# Replacements in a nanobody against thioredoxin

The target was thioredoxin.

Target sequence: MMVNEIKNSQQFEQQVLNSANPVFVDFWAECCGPCRSVSPVVEELSTEYDGKVDFVKINVDENGELAQKYSVFSIPTITIFKNGEVVSQKVGASTKESFKTMIDSALS

Starting nanobody, numbered sequentially along the chain: QVQLQESGGGLVQPGGSLRLSCAASGSVGEFYGSGWYRQPPGKQREWVATIWGGGTTIYADSVKGRFAISRDNAKNTVYLQMNDLKPEDTAVYYCNAQDDNGDSWGQGTQVTVSS

In silico complex, binder last:
């Protein structure tokens, strides 16, 4: 599994804010159908960008303050962090190509 | 199809309170998120509050401590309790619900805070 689950603020700091790589963050919740349709696409991308981009997921029902801090009001929401800062955010399910464009922009 | 209907808006003096309701009807399933947004006169719609399917609530900084979102699943209704209202809270308030078919929106209810 190439997508790590963030369960608290300390893990978020360690794995997202302090990461040397850009981090692709998937905000999700149980029983979210569109989140389930996005999950396999994110798994594919985590393999394709292994070593270049880190991939994590954050459950909004378990991490409400974190979701609020980064303006996540609807799910799924994809947020890309680079050097501890948000560089891109996309709300809603999207295509693999759209996510690749977001990631490639963060890598350039 | 899901239809959302807001109610409870009106004219209120500063410092007053209102409770908005958002009743869902039609092909109502499980919502994994519900929320309130508002559109002040001449401005873009802005987020106010969200309640997730697991019960976690989040609020915009401008309303935190004054507004409370809650849900009654038996009635398929989401509420927004608005206390200590200010003229800046004047807006059309829209409710939103998220399910497997996407987002549904109500038609809005006017809230006017004026002396």

Nothing was measured in an assay; all structures and effects on binding were predicted by a model.

## 1. G53S

G53S, in the nanobody's CDR2, left predicted binding about the same. The glycine had only grazed target D61, and the serine grazed both D61 and C31. A small side chain apparently fitted here without adding a substantial interaction. The starting design remained the running best.

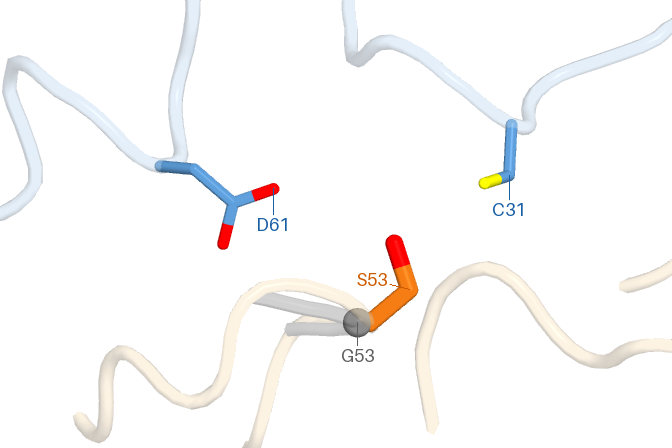
G53S, with the old side chain in gray, the new one in orange and target C31 and D61 in blue. These views use one predicted model apiece and draw its polar contacts as dashes; the text counts only contacts that most of the models share.

## 2. G54P

Predicted binding was weaker with G54P in CDR2. The glycine backbone had formed a hydrogen bond to target D61, whereas the proline variant could not be placed reliably. Proline lacks an amide hydrogen and restricts the backbone, either of which could have disrupted this contact. G54 was kept.

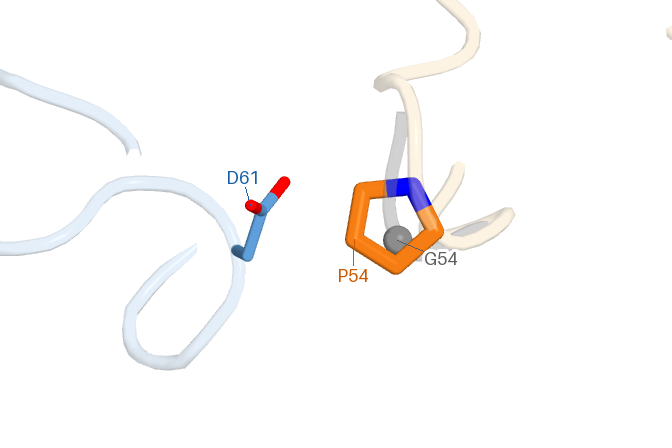
G54P beside target D61.

## 3. T50V

The calculation favored T50V in CDR2. Threonine had made only marginal contact with target F73, while valine rested against it. Binder I58 also gained contacts with target A67 and F73 and left G64, and binder Q98 lost its hydrogen bond and packing with target S74. Exchanging a hydroxyl for a methyl group probably gave the phenyl ring a more suitable nonpolar neighbor of similar size. This design became the running best.

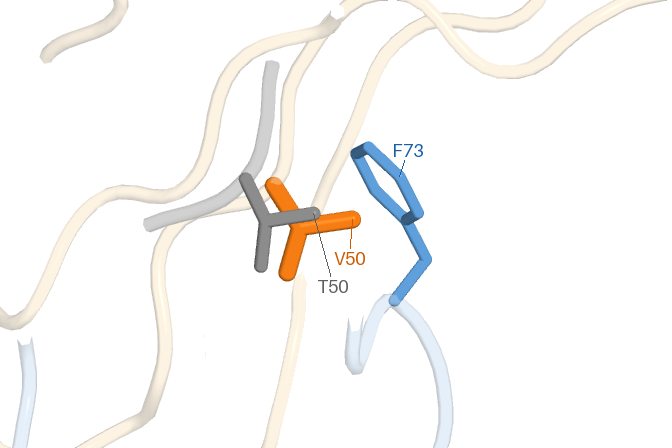
T50V beside target F73.

## 4. Y32E

Predicted affinity decreased sharply with Y32E in CDR1. The tyrosine had lain against target C31, C32, P34 and I75. Glutamate kept the cysteine contacts and hydrogen-bonded to the target G33 backbone, but lost P34 and I75. A salt bridge present in the running best, from binder D100 to target R36, also disappeared. A carboxylate seemed a poor substitute for a ring on this largely nonpolar patch, and Y32 stayed.

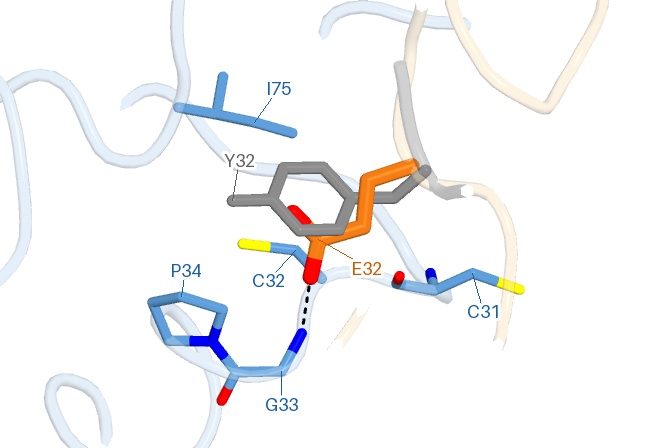
Y32E with target C31, C32, G33, P34 and I75.

## 5. D100E

The CDR3 replacement D100E made little difference to predicted affinity. Aspartate had formed a salt bridge with target R36 and a hydrogen bond to the G33 backbone; the longer glutamate kept only the salt bridge. This suggested that the hydrogen bond was dispensable as long as the charges stayed paired. The replacement was not carried forward.

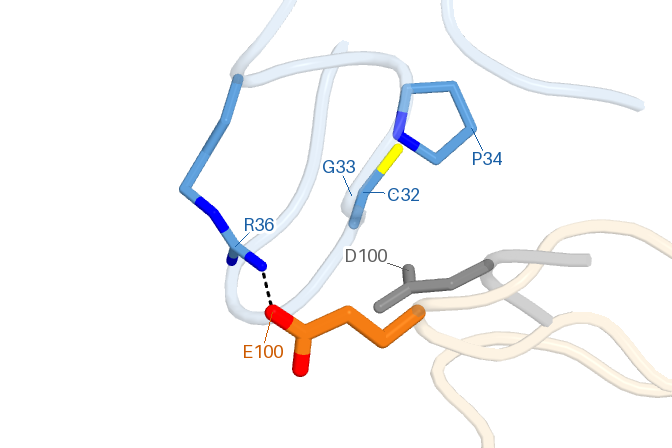
D100E with target C32, G33, P34 and R36.

## 6. Y32L

Y32L in CDR1 was strongly disfavored by the calculation. Tyrosine had covered target C31, C32, P34 and I75, but the leucine variant gave no dependable bound arrangement from which to read contacts. Nonpolar character alone appeared insufficient at this position. The running best was unchanged.

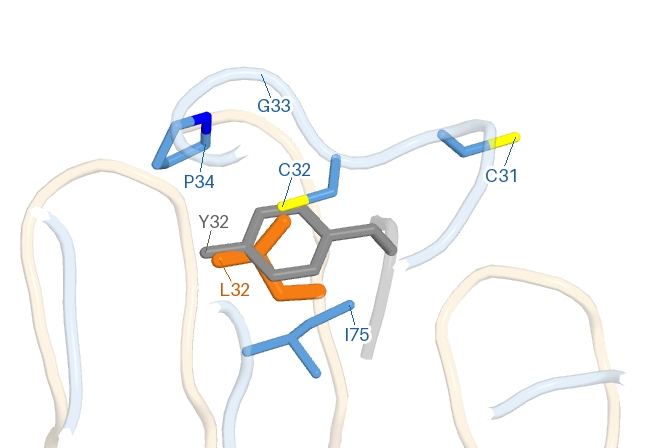
Y32L with target C31, C32, G33, P34 and I75.

## 7. V50S

With V50S in CDR2, predicted binding was much weaker. Valine had supported target F73, and the model could not settle on a placement for the serine variant. A smaller, polar side chain presumably withdrew the surface on which the phenyl ring had rested. V50 was retained.

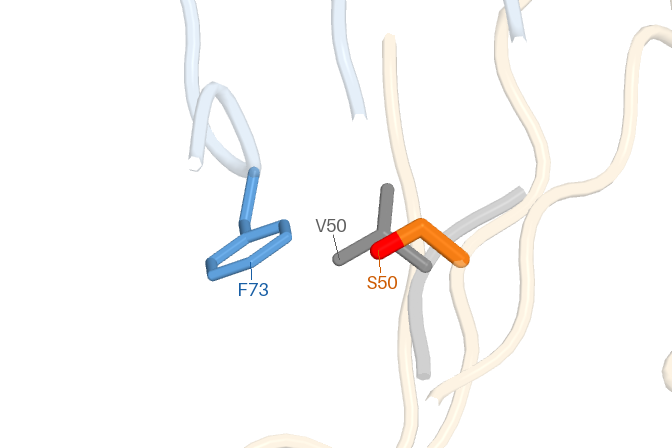
V50S beside target F73.

## 8. Y32I

Y32I in CDR1 decreased predicted affinity. Isoleucine preserved the contacts with target C31, C32 and I75 but missed P34. Elsewhere, binder W47 reached target S71, binder W52 hydrogen-bonded to the target V72 backbone, and binder I58 met V72, yet these gains did not compensate. Aromatic rings often sit well against proline, which may explain the advantage of Y32, and it was kept. The contacts did not reveal why isoleucine cost less than leucine.

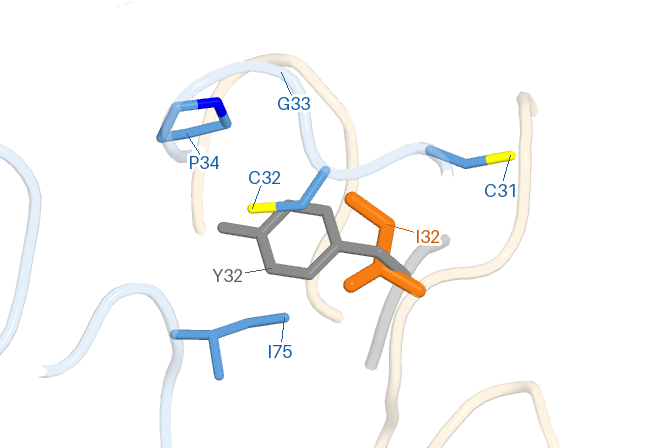
Y32I with target C31, C32, G33, P34 and I75.

## 9. W52N

The CDR2 replacement W52N caused a large decrease in predicted affinity. Tryptophan had spanned target V60, F73, S74 and I75, while the asparagine variant's position on the target was uncertain. A short amide probably offered too little surface to these mostly nonpolar residues. The design was set aside.

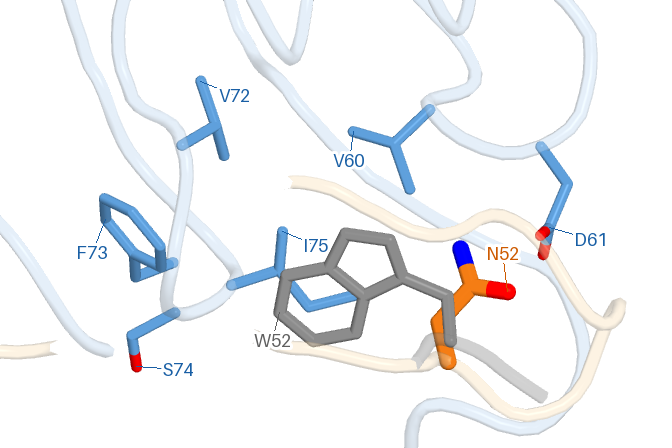
W52N, laid onto the earlier design's pose, with target V60, D61, V72, F73, S74 and I75.

## 10. Y59F

Predicted binding was essentially unchanged by Y59F in CDR2. Both residues hydrogen-bonded to target Q68 through their backbone, so the tyrosine hydroxyl appeared to contribute little to the interface. The running best kept Y59.

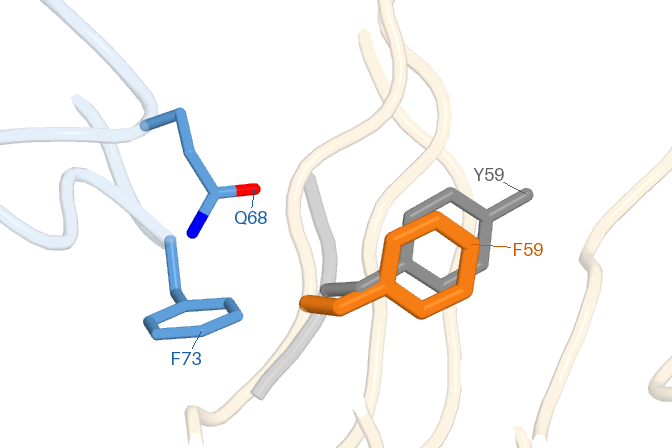
Y59F with target Q68 and F73.

## 11. W52H

Predicted binding was stronger with W52H in CDR2. Histidine kept contact with target V60 and F73, gave up S74 and I75, and formed a hydrogen bond to the V72 backbone. Binder I58 gained contacts with target S71 and V72, while binder T56 lost its hydrogen bond to the target D61 backbone. The compact ring may have combined useful packing with a well-placed polar nitrogen, while letting neighboring residues settle closer. W52H joined T50V in the running best.

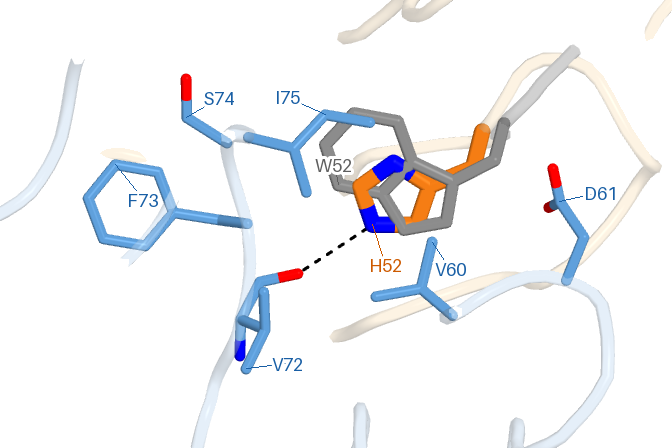
W52H with target V60, D61, V72, F73, S74 and I75.

## 12. E30Y

E30Y, in the binder's CDR1, increased predicted affinity. Glutamate and tyrosine both lay against target C31, and binder Y32 lost its own contact with that cysteine, so the contacts alone did not explain the gain. The ring may have covered C31 better, or removing a negative charge near the target's own E30 may have helped. The replacement was carried into the running best.

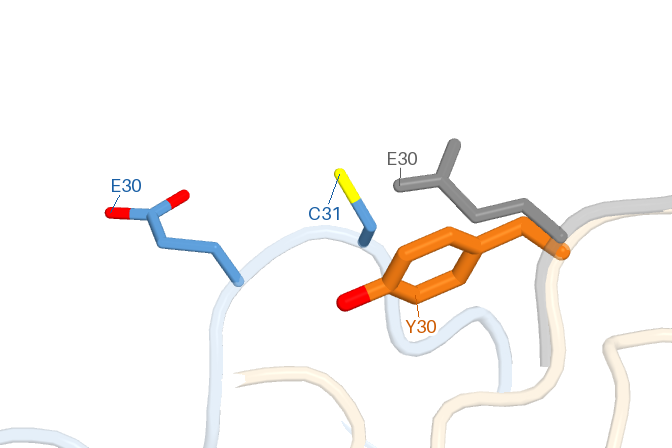
Binder E30Y with target E30 and C31.

## 13. I58L

The calculation was about neutral toward I58L in CDR2. Leucine retained target Q68, S71 and V72 but lost A67 and F73. Its neighbors rearranged: binder T56 met target G64 and Q68 and lost a hydrogen bond to the V60 backbone. The backbone hydrogen bond to target Q68 passed from binder Y59 to T57, and binder K64 lost contact with Q68. Gains and losses apparently balanced, and I58 stayed.

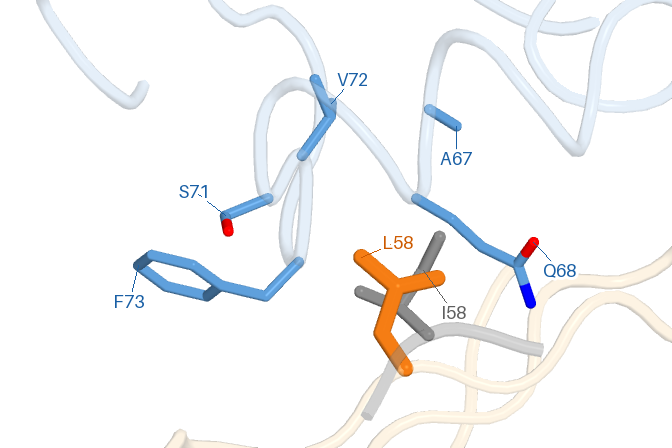
I58L with target A67, Q68, S71, V72 and F73.

## 14. Y30G

Y30G in CDR1 weakened predicted binding. Tyrosine had rested on target C31, whereas glycine made no persistent contact with the target. Since glycine is also uncharged, the result suggested that tyrosine offered more than the absence of a negative charge, although added loop flexibility could also have mattered. Y30 was kept.

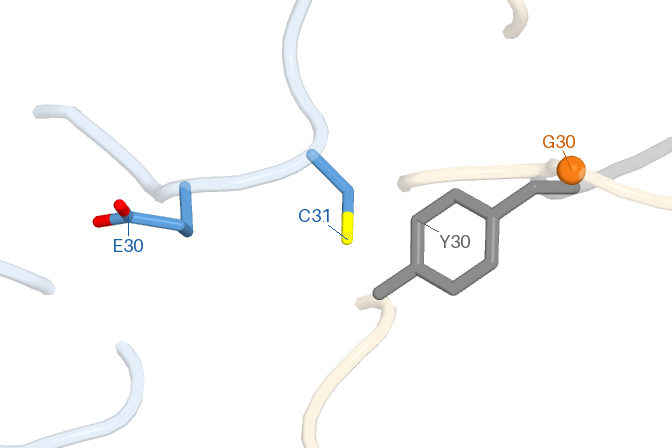
Binder Y30G with target E30 and C31.

## 15. G55R

The calculation disfavored G55R in CDR2. Glycine and arginine each only brushed target D61, and no salt bridge formed. The contacts left the loss unexplained; one possibility was that the loop preferred a backbone shape most accessible to glycine. The running best did not change.

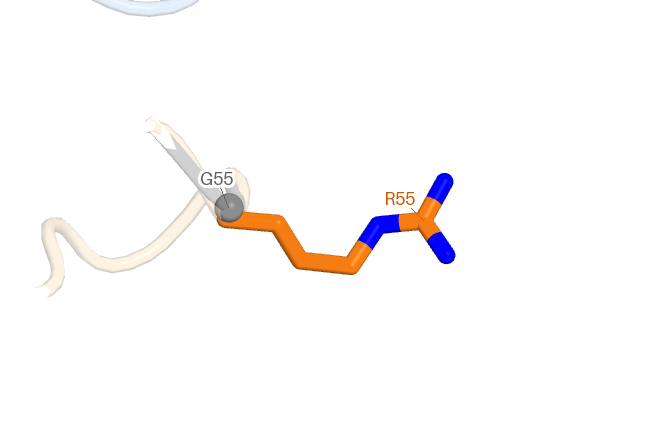
G55R, with no target residue close enough to be drawn.

## 16. H52N

Predicted affinity fell steeply with H52N in CDR2. In the running best, histidine contacted target V60 and hydrogen-bonded to the V72 backbone; the asparagine variant yielded no trustworthy complex. Asparagine can make similar hydrogen bonds, so its poor showing against both histidine and tryptophan pointed to a need for the reach and flat surface of a ring. H52 was retained.

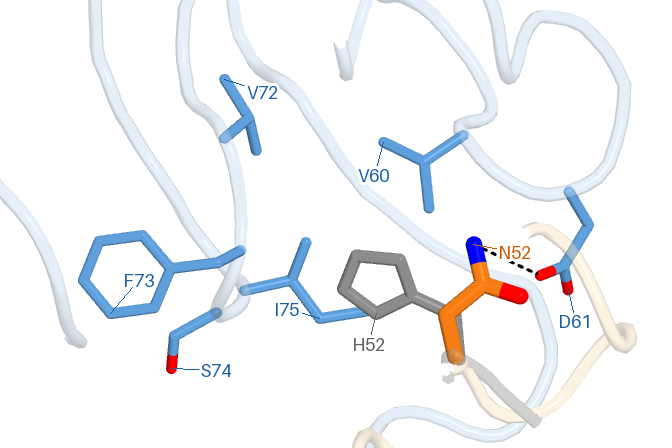
H52N with target V60, D61, V72, F73, S74 and I75.

## 17. I58T

I58T in CDR2 made predicted binding much weaker. Threonine still met target S71 and V72 but lost A67, Q68 and F73, and a new contact between binder T56 and target D61 did not make up the difference. Given that leucine had been tolerated, the position seemed to need a nonpolar side chain of about that size. I58 remained.

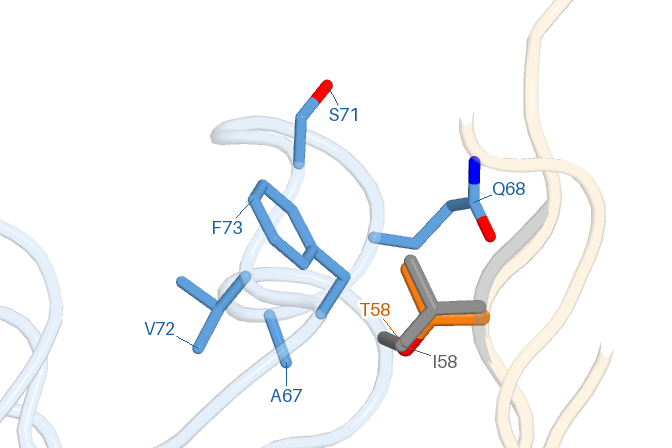
I58T with target A67, Q68, S71, V72 and F73.

## 18. V50W

The calculation heavily disfavored V50W in CDR2. Valine had fitted against target F73, but the tryptophan variant could not be positioned with confidence. The indole was probably too bulky for the available space. Together with serine and threonine, it suggested a site selective for both small size and nonpolar character. V50 stayed.

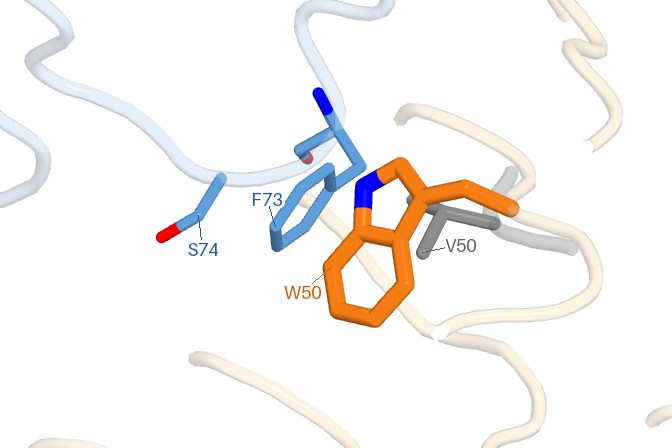
V50W with target F73 and S74.

## 19. G53N

With G53N in CDR2, predicted affinity decreased greatly. Where glycine had only skimmed target D61, asparagine hydrogen-bonded to the backbone of target E30. Binder W47 also gained contact with target S71, and binder T56 a hydrogen bond to target D61. These additions did not account for the result. Since serine had been tolerated, the larger amide may have strained the loop or been costly to bury. G53 was kept.

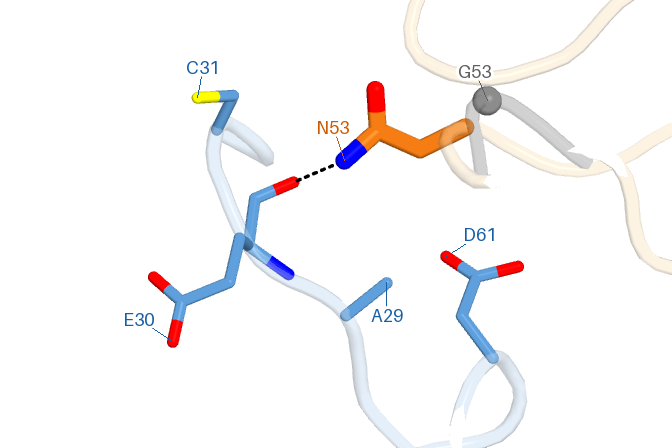
G53N with target A29, E30, C31 and D61.

## The final design

The overall best design was E30Y/T50V/W52H. Its predicted binding was much stronger than that of the starting nanobody, and its interface was modelled with confidence.

Final sequence: QVQLQESGGGLVQPGGSLRLSCAASGSVGYFYGSGWYRQPPGKQREWVAVIHGGGTTIYADSVKGRFAISRDNAKNTVYLQMNDLKPEDTAVYYCNAQDDNGDSWGQGTQVTVSS

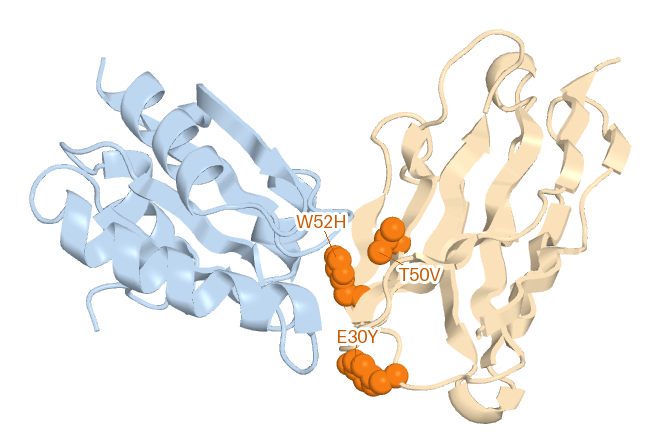
The final complex, with the target in pale blue, the binder in pale orange and the side chains of E30Y/T50V/W52H as orange spheres.

## What the predictions favored against thioredoxin

The predictions favored closely fitting nonpolar side chains around target F73, supplied by binder W47, V50 and I58. Valine did best at position 50, and isoleucine or leucine at 58; framework W47 was never varied. Binder position 52 preferred a ring, especially histidine, which contacted target V60 and hydrogen-bonded to the V72 backbone. In CDR1, tyrosines were favored at position 30, against target C31, and at 32, across target C32, P34 and I75.

Polar contacts completed the modelled interface. The backbones of binder G54 and Y59 bonded to target D61 and Q68, respectively, and binder D100 paired with target R36. Phenylalanine served about equally well at 59, as did glutamate at 100.

The calculation argued against replacing the rings at binder positions 30, 32 and 52 with nonaromatic residues, placing small polar residues at 50 or 58, or crowding 50 with tryptophan. It also favored keeping the binder's G53 to G55 stretch small: serine was tolerated at 53, but asparagine there, proline at 54 and arginine at 55 all weakened predicted binding.